# Designing a nanobody against a PRC-barrel domain

The target is a PRC-barrel domain-containing protein from the Terrabacteria group.

Target sequence: MAMENIRQWEGSDVVDPDKARIGRLEDVYFDAETDEPLFVTVHTGLFGRHLTFVPTENASLGQGYLQVARYKTEVSNAPQLEPGGDLSPTDEERVFKYYGLDYQPAATESGRRLVRR

Starting nanobody, numbered sequentially rather than by an antibody scheme: QVQLVESGGGLVQAGGSLRLSCAVSGRTSNIYPLGWFRQAPGKEREFVAGIDIDIDSTYVADSAKGRFTISRDNAKNSVYLQMDSLKPEDTALYYCAAQEFYIDPDGSGAHRNDYWGQGTQVTVSS

Computed backbone of the complex, before any changes:
């Protein structure tokens, strides 16, 4: 997923591999060390009532939508976060572990693996 | 054009039951999720219950858990809200709502629309 296309993500619907709607894109979270996108936050559930992290690995961009590689059923069971709340280091680790991703704190001053730009 | 038609409202004594129905007519192939909202006088509209048909999952707001049950009939493209153990604070205008989402067959764009019914009045007397 190329960084130069990030502006086209704003306002997009996020869909799974079958193009089932997961929700509306809120924000993009980057790896603090590599500066590559790792997750997006998505307003999920009925009428966007939940905030959920979704991996961007192998995602592709269409006109007005971002297609991710994880299925809607997997995302619907992911840890939910309150809109507007800070992502705690514990919640960060929970999200990585839920998706089966290796988690190590970043070698940055904060130790945080995920950052917003 | 999509239309939502609610029915089943009325006057009931506290402790009683009502069953609300929402029928979806018109172009229905891309309609999800379906759900119920309510608005009491002087209050903001609040979510009551809904179904996400993609994952066959239901959700009921905390204020109604244990008392309200949502279900659907795929053949009639309808959802139902069974309301039991009704309380005076459940008095409100109940709206059915639906979201439409689809991607053009050629992948050229995504489309979304929100639809609301006219509402059906539920009045619970003490």
């Amino acid at each position: 997923m190329a960084m130069e296309n990030i502006r086209q993500w704003e306002g997009s619907d996020v869909v799974d591999p079958d193009k089932a709607r997961i929700g509306r894109l809120e924000d993009v979270y980057f790896d603090a060390e590599t500066d590559e996108p790792l997750f997006v936050t998505v307003h999920t559930g009925l009428f966007g009532r939940h905030l959920t992290f979704v991996p961007t690995e192998n995602a592709s961009l269409g006109q007005g939508y971002l297609q991710v590689a994880r299925y809607k059923t997997e995302v619907s069971n992911a840890p939910q976060l309150e809109p507007g709340g800070d992502l705690s280091p514990t919640d960060e680790e929970r999200v990585f572990k839920y998706y089966g991703l290796d988690y190590q704190p970043a070698a940055t001053e904060s130790g945080r693996r995920l950052v917003r730009r | 054009q999509v239309q939502l038609v609610e029915s089943g409202g009325g006057l009931v004594q506290a402790g009683g039951s009502l069953r609300l129905s929402c029928a979806v007519s018109g172009r229905t192939s891309n309609i999800y999720p379906l759900g119920w909202f309510r608005q009491a006088p002087g209050k903001e509209r609040e979510f009551v219950a809904g179904i996400d048909i993609d994952i066959d999952s239901t959700y009921v707001a905390d204020s109604a858990k244990g008392r309200f049950t949502i279900s659907r009939d795929n053949a009639k493209n309808s959802v139902y809200l069974q309301m039991d153990s009704l309380k005076p604070e459940d008095t409100a205008l109940y709206y059915c709502a639906a979201q439409e989402f689809y991607i053009d067959p050629d992948g050229s764009g995504a489309h979304r629309n929100d639809y609301w019914g006219q509402g059906t009045q539920v009045t619970v007397s003490s």

All structures and binding effects described here are predicted by computation, and none is measured in a laboratory.

## 1. Positions 101 and 103

Problem: In the binder's CDR3 loop, Phe101 rests on target Asp13, Val15 and Arg21, and Ile103 on target Val15, Lys19 and Tyr65. What follows from mutating phenylalanine 101 to proline and isoleucine 103 to valine?

Solution: The variant is predicted to weaken binding greatly, so the starting design remains the baseline. No reliable pose emerges, but shrinking both side chains plausibly strips away packing.

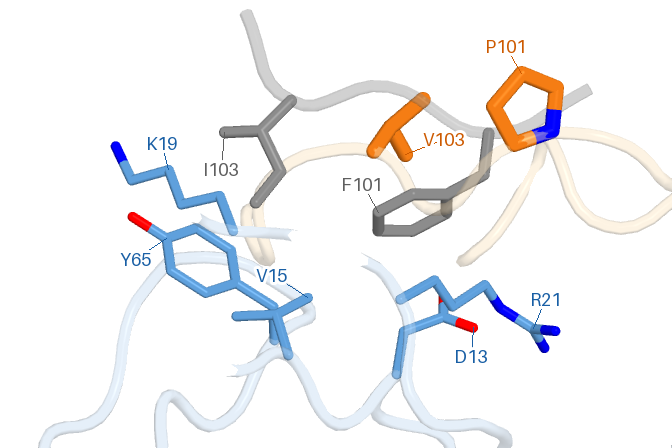
Phenylalanine 101 to proline and isoleucine 103 to valine, overlaid on the baseline pose, with old side chains gray, new ones orange, and target Asp13, Val15, Lys19, Arg21 and Tyr65 blue. Each close-up shows one of several predicted models, with close polar atoms joined by dashes; only those that persist from model to model count as bonds in the text.

## 2. Positions 55 and 101

Problem: Ile55 in CDR2 touches target Lys72 and Thr73, while Phe101 covers the patch around target Val15. Are isoleucine 55 to valine and phenylalanine 101 to tyrosine tolerated?

Solution: The pair is expected to hurt and is dropped. The binder cannot be placed with confidence, leaving the cause unclear.

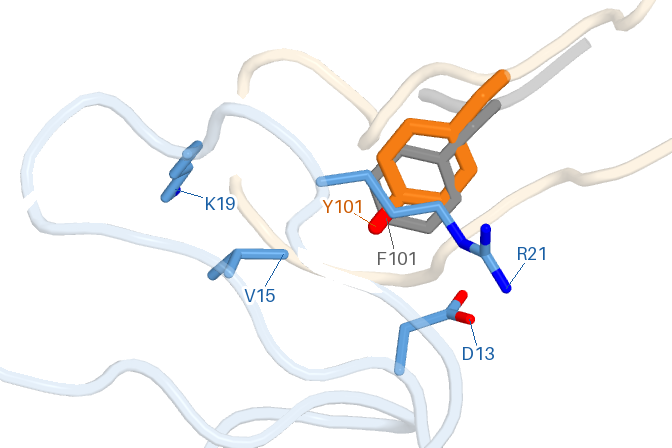
Phenylalanine 101 to tyrosine, near target Asp13, Val15 and Arg21.

## 3. Positions 52 and 103

Problem: Asp52 in CDR2 forms a salt bridge with target Lys72, and Ile103 meets target Val15, Lys19 and Tyr65. How do aspartate 52 to isoleucine and isoleucine 103 to threonine fare?

Solution: They are strongly disfavored by the calculation and discarded. There is no dependable pose, though a second large loss involving Ile103 suggests that its hydrophobic bulk matters.

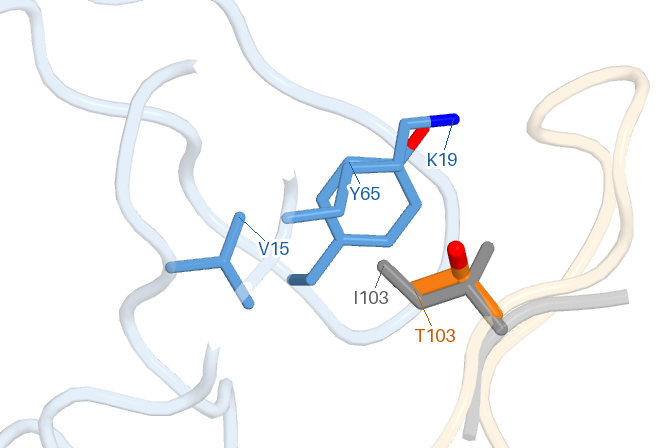
Isoleucine 103 to threonine, near target Val15, Lys19 and Tyr65.

## 4. Positions 55 and 59

Problem: In CDR2, Ile55 lies against target Lys72 and Thr73, and Tyr59 grazes target Leu46. What do isoleucine 55 to methionine and tyrosine 59 to tryptophan do?

Solution: They are predicted to be neutral, and the baseline stands. Met55 touches target Lys72 and Ser76, Trp59 reaches target His50, and binder Arg112 hydrogen-bonds to the backbone of target Gly64. New contacts need not bring a net gain.

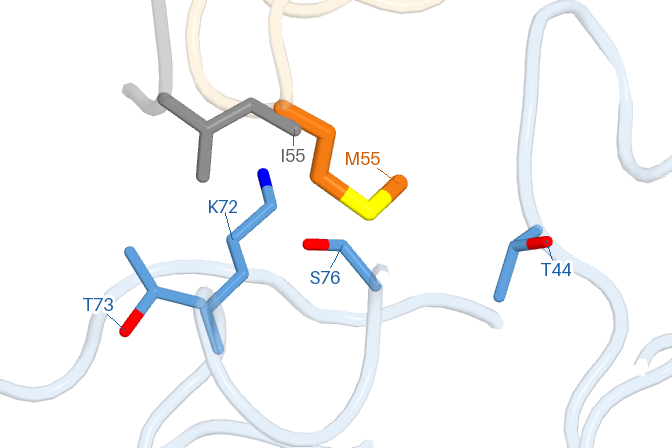
Isoleucine 55 to methionine, beside target Lys72, Thr73 and Ser76.

## 5. Positions 51, 99 and 107

Problem: Ile51 in CDR2 has no lasting target contact. In CDR3, Gln99 touches target Phe47, and the Gly107 backbone hydrogen-bonds to target Tyr65. What happens with isoleucine 51 to methionine, glutamine 99 to glutamate and glycine 107 to aspartate?

Solution: The variant is predicted to strengthen binding and becomes the baseline. Glu99 forms a salt bridge with target Arg21, packs against target Leu46 and Phe47, and hydrogen-bonds to the latter's backbone. Asp107 packs against and hydrogen-bonds to target Tyr65, while Met51 makes no steady contact. The polar contacts may explain the gain, but no mutation is tested alone.

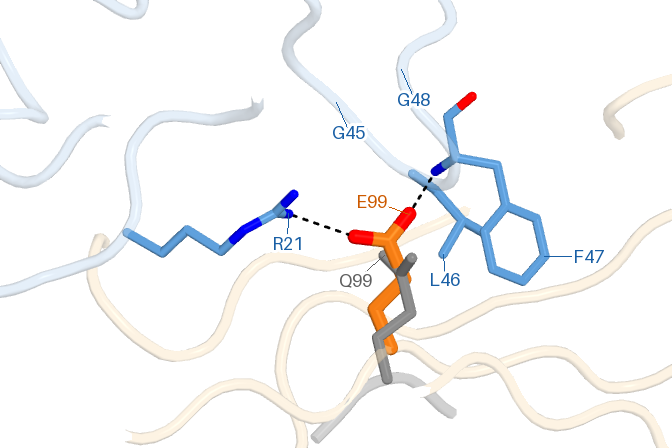
Glutamine 99 to glutamate, with target Arg21, Leu46 and Phe47.

## 6. Positions 35 and 108

Problem: Gly35 in CDR1 just brushes target Leu46, as Ser108 in CDR3 does target Gln63. What comes of glycine 35 to proline and serine 108 to valine?

Solution: This is expected to be a much weaker binder and is rejected. Pro35 contacts target Leu46 and Phe47, and Val108 stays peripheral. Binder Glu99 loses its backbone hydrogen bond and its packing against target Leu46, so proline may crowd or distort this region.

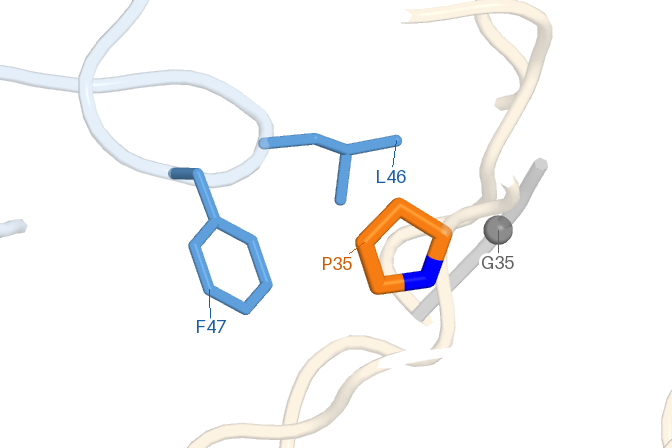
Glycine 35 to proline, beside target Leu46 and Phe47.

## 7. Positions 52 and 99

Problem: Binder Asp52 and Glu99 pair with target Lys72 and Arg21, respectively. How does the design respond to aspartate 52 to glutamate and glutamate 99 to isoleucine?

Solution: Predicted binding is about the same, so the baseline is kept. Glu52 preserves its salt bridge, while Ile99 retains only packing against target Phe47. The charge at 99 appears dispensable.

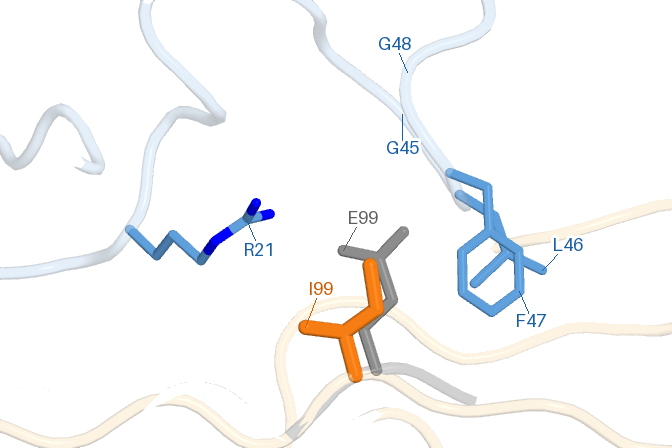
Glutamate 99 to isoleucine, with target Arg21, Leu46 and Phe47.

## 8. Positions 52 and 110

Problem: Binder Asp52 pairs with target Lys72. Ala110 in CDR3 touches target Gly64 and Tyr65 and shares a backbone hydrogen bond with target Gln63. What about aspartate 52 to proline and alanine 110 to proline?

Solution: The mutations are predicted to be deleterious and are left behind. Pro52 loses the salt bridge, and Pro110 touches target Asp13, Gly64 and Tyr65 without the hydrogen bond. Proline's rigidity and missing amide hydrogen could disturb either loop.

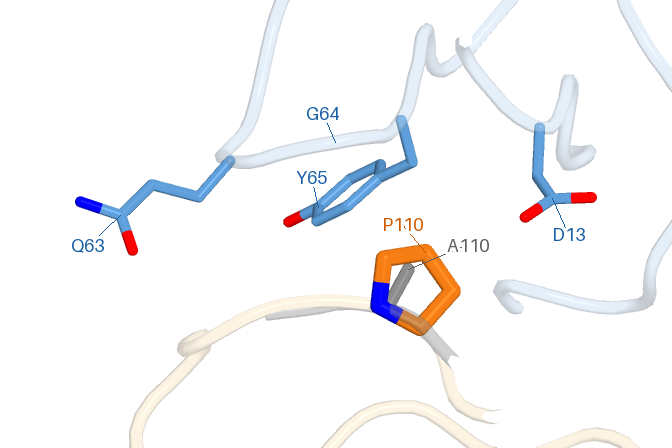
Alanine 110 to proline, near target Asp13, Gln63, Gly64 and Tyr65.

## 9. Positions 35 and 55

Problem: Binder Gly35 skims target Leu46, and Ile55 meets target Lys72 and Thr73. What is the effect of glycine 35 to arginine with isoleucine 55 to leucine?

Solution: The calculation disfavors the variant, and the baseline holds. Leu55 adds target Ser76 to its contacts, while Arg35 gains nothing. Binder Phe37 loses target Leu46, and binder Ala97 loses target Phe47, hinting that bulk at 35 disrupts neighboring packing.

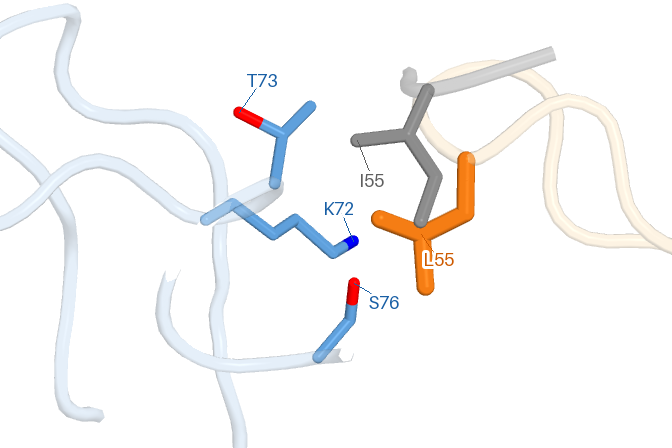
Isoleucine 55 to leucine, beside target Lys72, Thr73 and Ser76.

## 10. Positions 33 and 59

Problem: Pro33 in CDR1 rests on target Leu46, while binder Tyr59 now has no steady partner. What results from proline 33 to tryptophan and tyrosine 59 to glutamate?

Solution: The pair is expected to help and joins the baseline. Trp33 covers target Gly45 and Leu46. Glu59 forms a salt bridge with target Arg49 and a hydrogen bond with target His50. Binder Tyr32 also engages target Arg21, although binder Ala110 loses its backbone bond. Broader packing and charge pairing may both contribute.

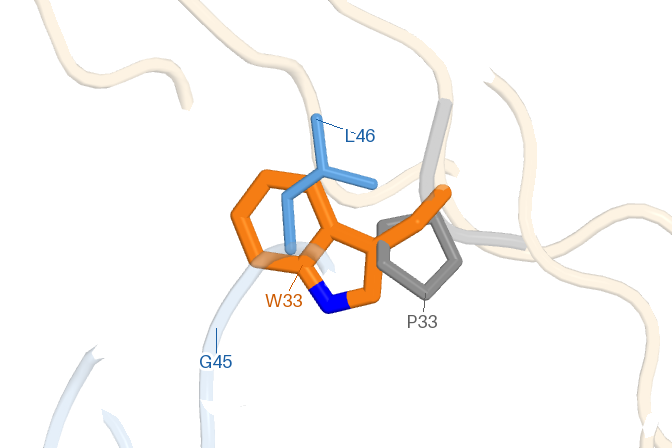
Proline 33 to tryptophan, beside target Gly45 and Leu46.

## 11. Positions 33 and 59

Problem: Binder Trp33 covers target Gly45 and Leu46, and Glu59 engages target Arg49 and His50. What if we mutate tryptophan 33 to glutamate and glutamate 59 to tyrosine?

Solution: The change is predicted to be neutral and is not adopted. Glu33 touches target Leu46 and hydrogen-bonds to the backbone of target Phe47, while Tyr59 leans on target Arg49. These contacts may offset those lost.

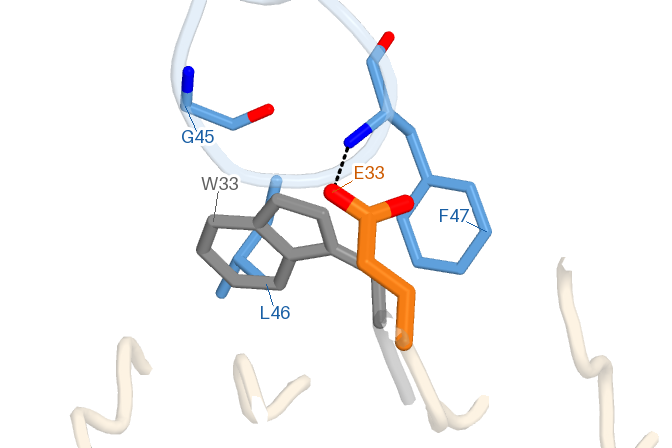
Tryptophan 33 to glutamate, with target Gly45, Leu46 and Phe47.

## 12. Positions 33, 99 and 107

Problem: Binder Trp33 sits on target Gly45 and Leu46, while Glu99 and Asp107 hydrogen-bond to target Phe47 and Tyr65, respectively. How do tryptophan 33 to glutamate, glutamate 99 to glutamine and aspartate 107 to glycine fare?

Solution: The calculation finds little difference, and the baseline stays. Gln99 keeps only packing against target Phe47, and Gly107 merely grazes target Gln63. Glu33 now bonds to the target Phe47 backbone, perhaps standing in for Glu99.

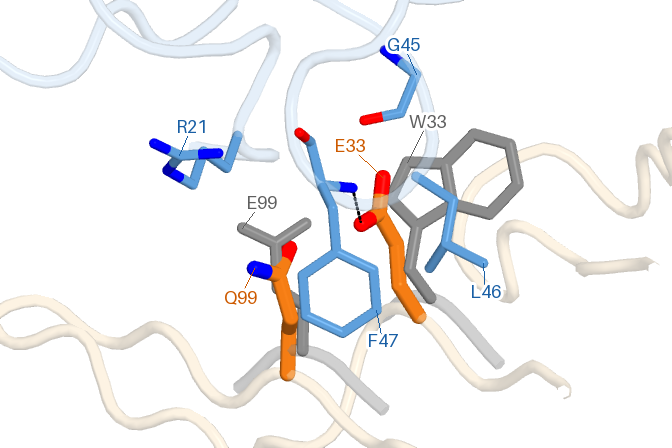
Tryptophan 33 to glutamate and glutamate 99 to glutamine, near target Arg21, Leu46 and Phe47.

## 13. Positions 99 and 115

Problem: Binder Glu99 packs against and hydrogen-bonds to target Phe47, whereas Tyr115 in CDR3 has no stable contact. What do glutamate 99 to tyrosine and tyrosine 115 to glutamate change?

Solution: They are expected neither to help nor to hurt, and are not kept. Neither new residue holds a target contact. Binder Glu59 gains a hydrogen bond to the target Leu46 backbone, which may compensate.

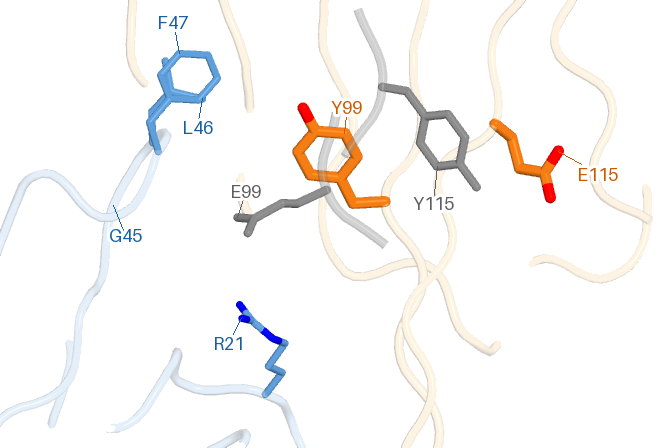
Glutamate 99 to tyrosine and tyrosine 115 to glutamate, with target Arg21, Leu46 and Phe47.

## 14. Positions 54 and 112

Problem: Asp54 in CDR2 forms a salt bridge with target Lys72, and Arg112 in CDR3 lies against the like-charged target Arg21. What follows from aspartate 54 to isoleucine and arginine 112 to tyrosine?

Solution: The variant is predicted to weaken binding and is set aside. Ile54 touches target Lys72 without a salt bridge. Tyr112 hydrogen-bonds to target Asp13 and Arg21, but binder Tyr32 loses its hold on that arginine. The losses may outweigh the relief of repulsion.

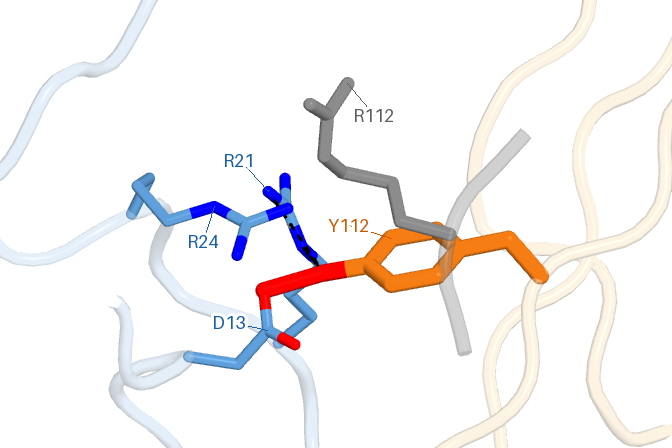
Arginine 112 to tyrosine, near target Asp13, Arg21 and Arg24.

## 15. Positions 52 and 110

Problem: Binder Asp52 pairs with target Lys72, and Ala110 touches target Tyr65. What happens with aspartate 52 to serine and alanine 110 to leucine?

Solution: The predicted effect is neutral, leaving the baseline unchanged. Ser52 loses contact, while Leu110 spreads over target Asp13, Gly64 and Tyr65. The salt bridge may be worth little, or the added packing may repay its loss.

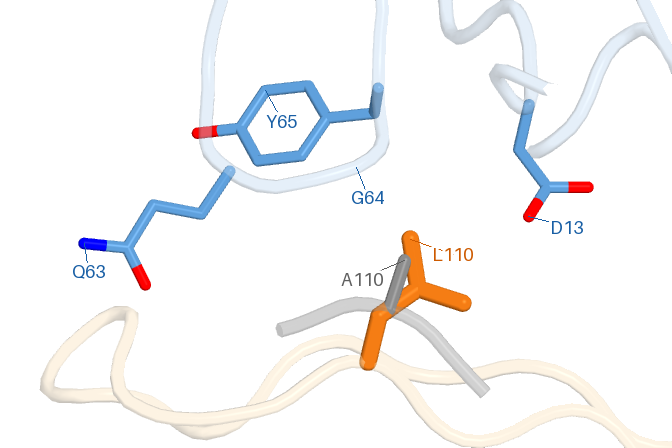
Alanine 110 to leucine, near target Asp13, Gly64 and Tyr65.

## 16. Positions 33 and 101

Problem: Binder Trp33 contacts target Gly45 and Leu46, and Phe101 contacts target Asp13, Val15 and Arg21. Do tryptophan 33 to phenylalanine and phenylalanine 101 to tyrosine make a difference?

Solution: This is expected to be a weaker binder and is dropped. Both rings keep the same partners, so the contacts offer no explanation. Tyr101 also appears in variant 2, which casts suspicion on its hydroxyl without isolating it.

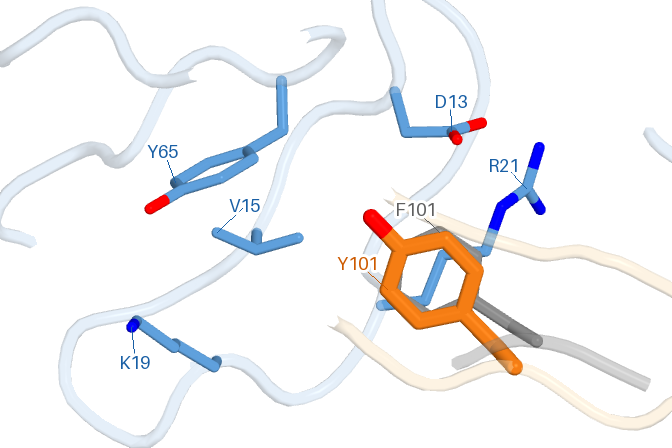
Phenylalanine 101 to tyrosine, with target Asp13, Val15, Arg21 and Tyr65.

## 17. Positions 33 and 54

Problem: Binder Trp33 lies over target Gly45 and Leu46, and Asp54 pairs with target Lys72. What comes of tryptophan 33 to methionine and aspartate 54 to tyrosine?

Solution: The variant is favored by the calculation and becomes the baseline. Met33 keeps both contacts, while Tyr54 trades the salt bridge for packing against target Ala20. Flexible methionine may fit better, or the tyrosine may add useful surface while binder Asp52 still pairs with target Lys72.

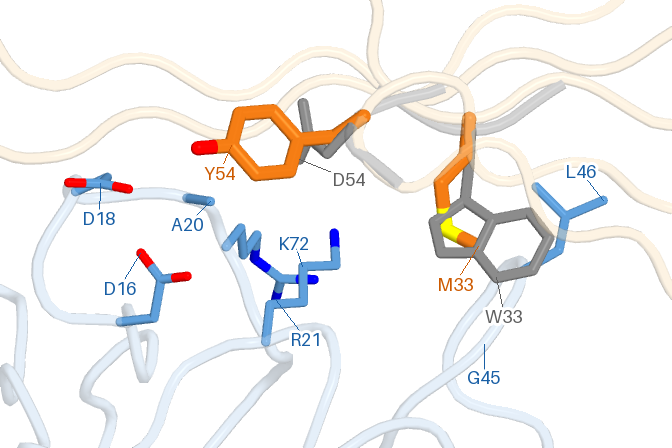
Tryptophan 33 to methionine and aspartate 54 to tyrosine, with target Ala20, Gly45, Leu46 and Lys72.

## What this target wants

Variant 17 is the best design and is expected to be a far stronger binder than the start. It carries Met33, Met51, Tyr54, Glu59, Glu99 and Asp107.

Final sequence: QVQLVESGGGLVQAGGSLRLSCAVSGRTSNIYMLGWFRQAPGKEREFVAGMDIYIDSTEVADSAKGRFTISRDNAKNSVYLQMDSLKPEDTALYYCAAEEFYIDPDDSGAHRNDYWGQGTQVTVSS

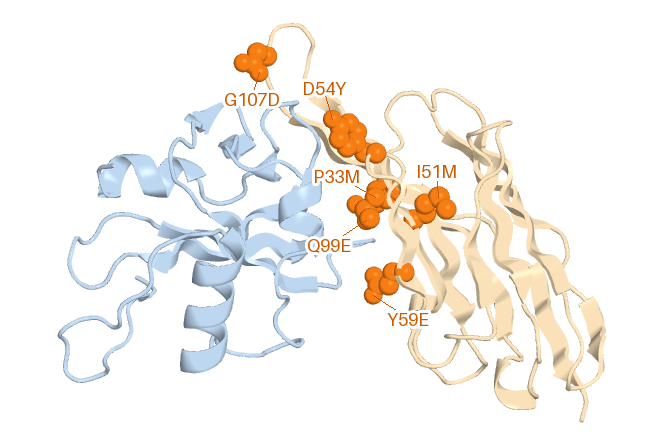
The final complex, with the target pale blue, the binder pale orange and side chains that differ from the start as orange spheres.

The predictions favor a largely hydrophobic cradle for the target loop bearing Leu46 and Phe47, built around binder Met33, Ala97 and framework residues Phe37, Phe47 and Trp116. They also favor keeping binder Phe101 and Ile103 on the surface around target Val15 and Tyr65.

Around these patches, the favored design sets binder Tyr54 on target Ala20 and binder Ile55 on target Lys72 and Thr73. Acidic side chains at binder positions 52, 59, 99 and 107 face target Lys72, Arg49, Arg21 and Tyr65, respectively. Each acid is replaced in at least one neutral variant, so none looks essential.

The calculations disfavor variants that replace binder Gly35, shrink Ile103, alter Phe101 even to tyrosine, or introduce proline at the positions tried. Because mutations always come in combination, these preferences remain inferences.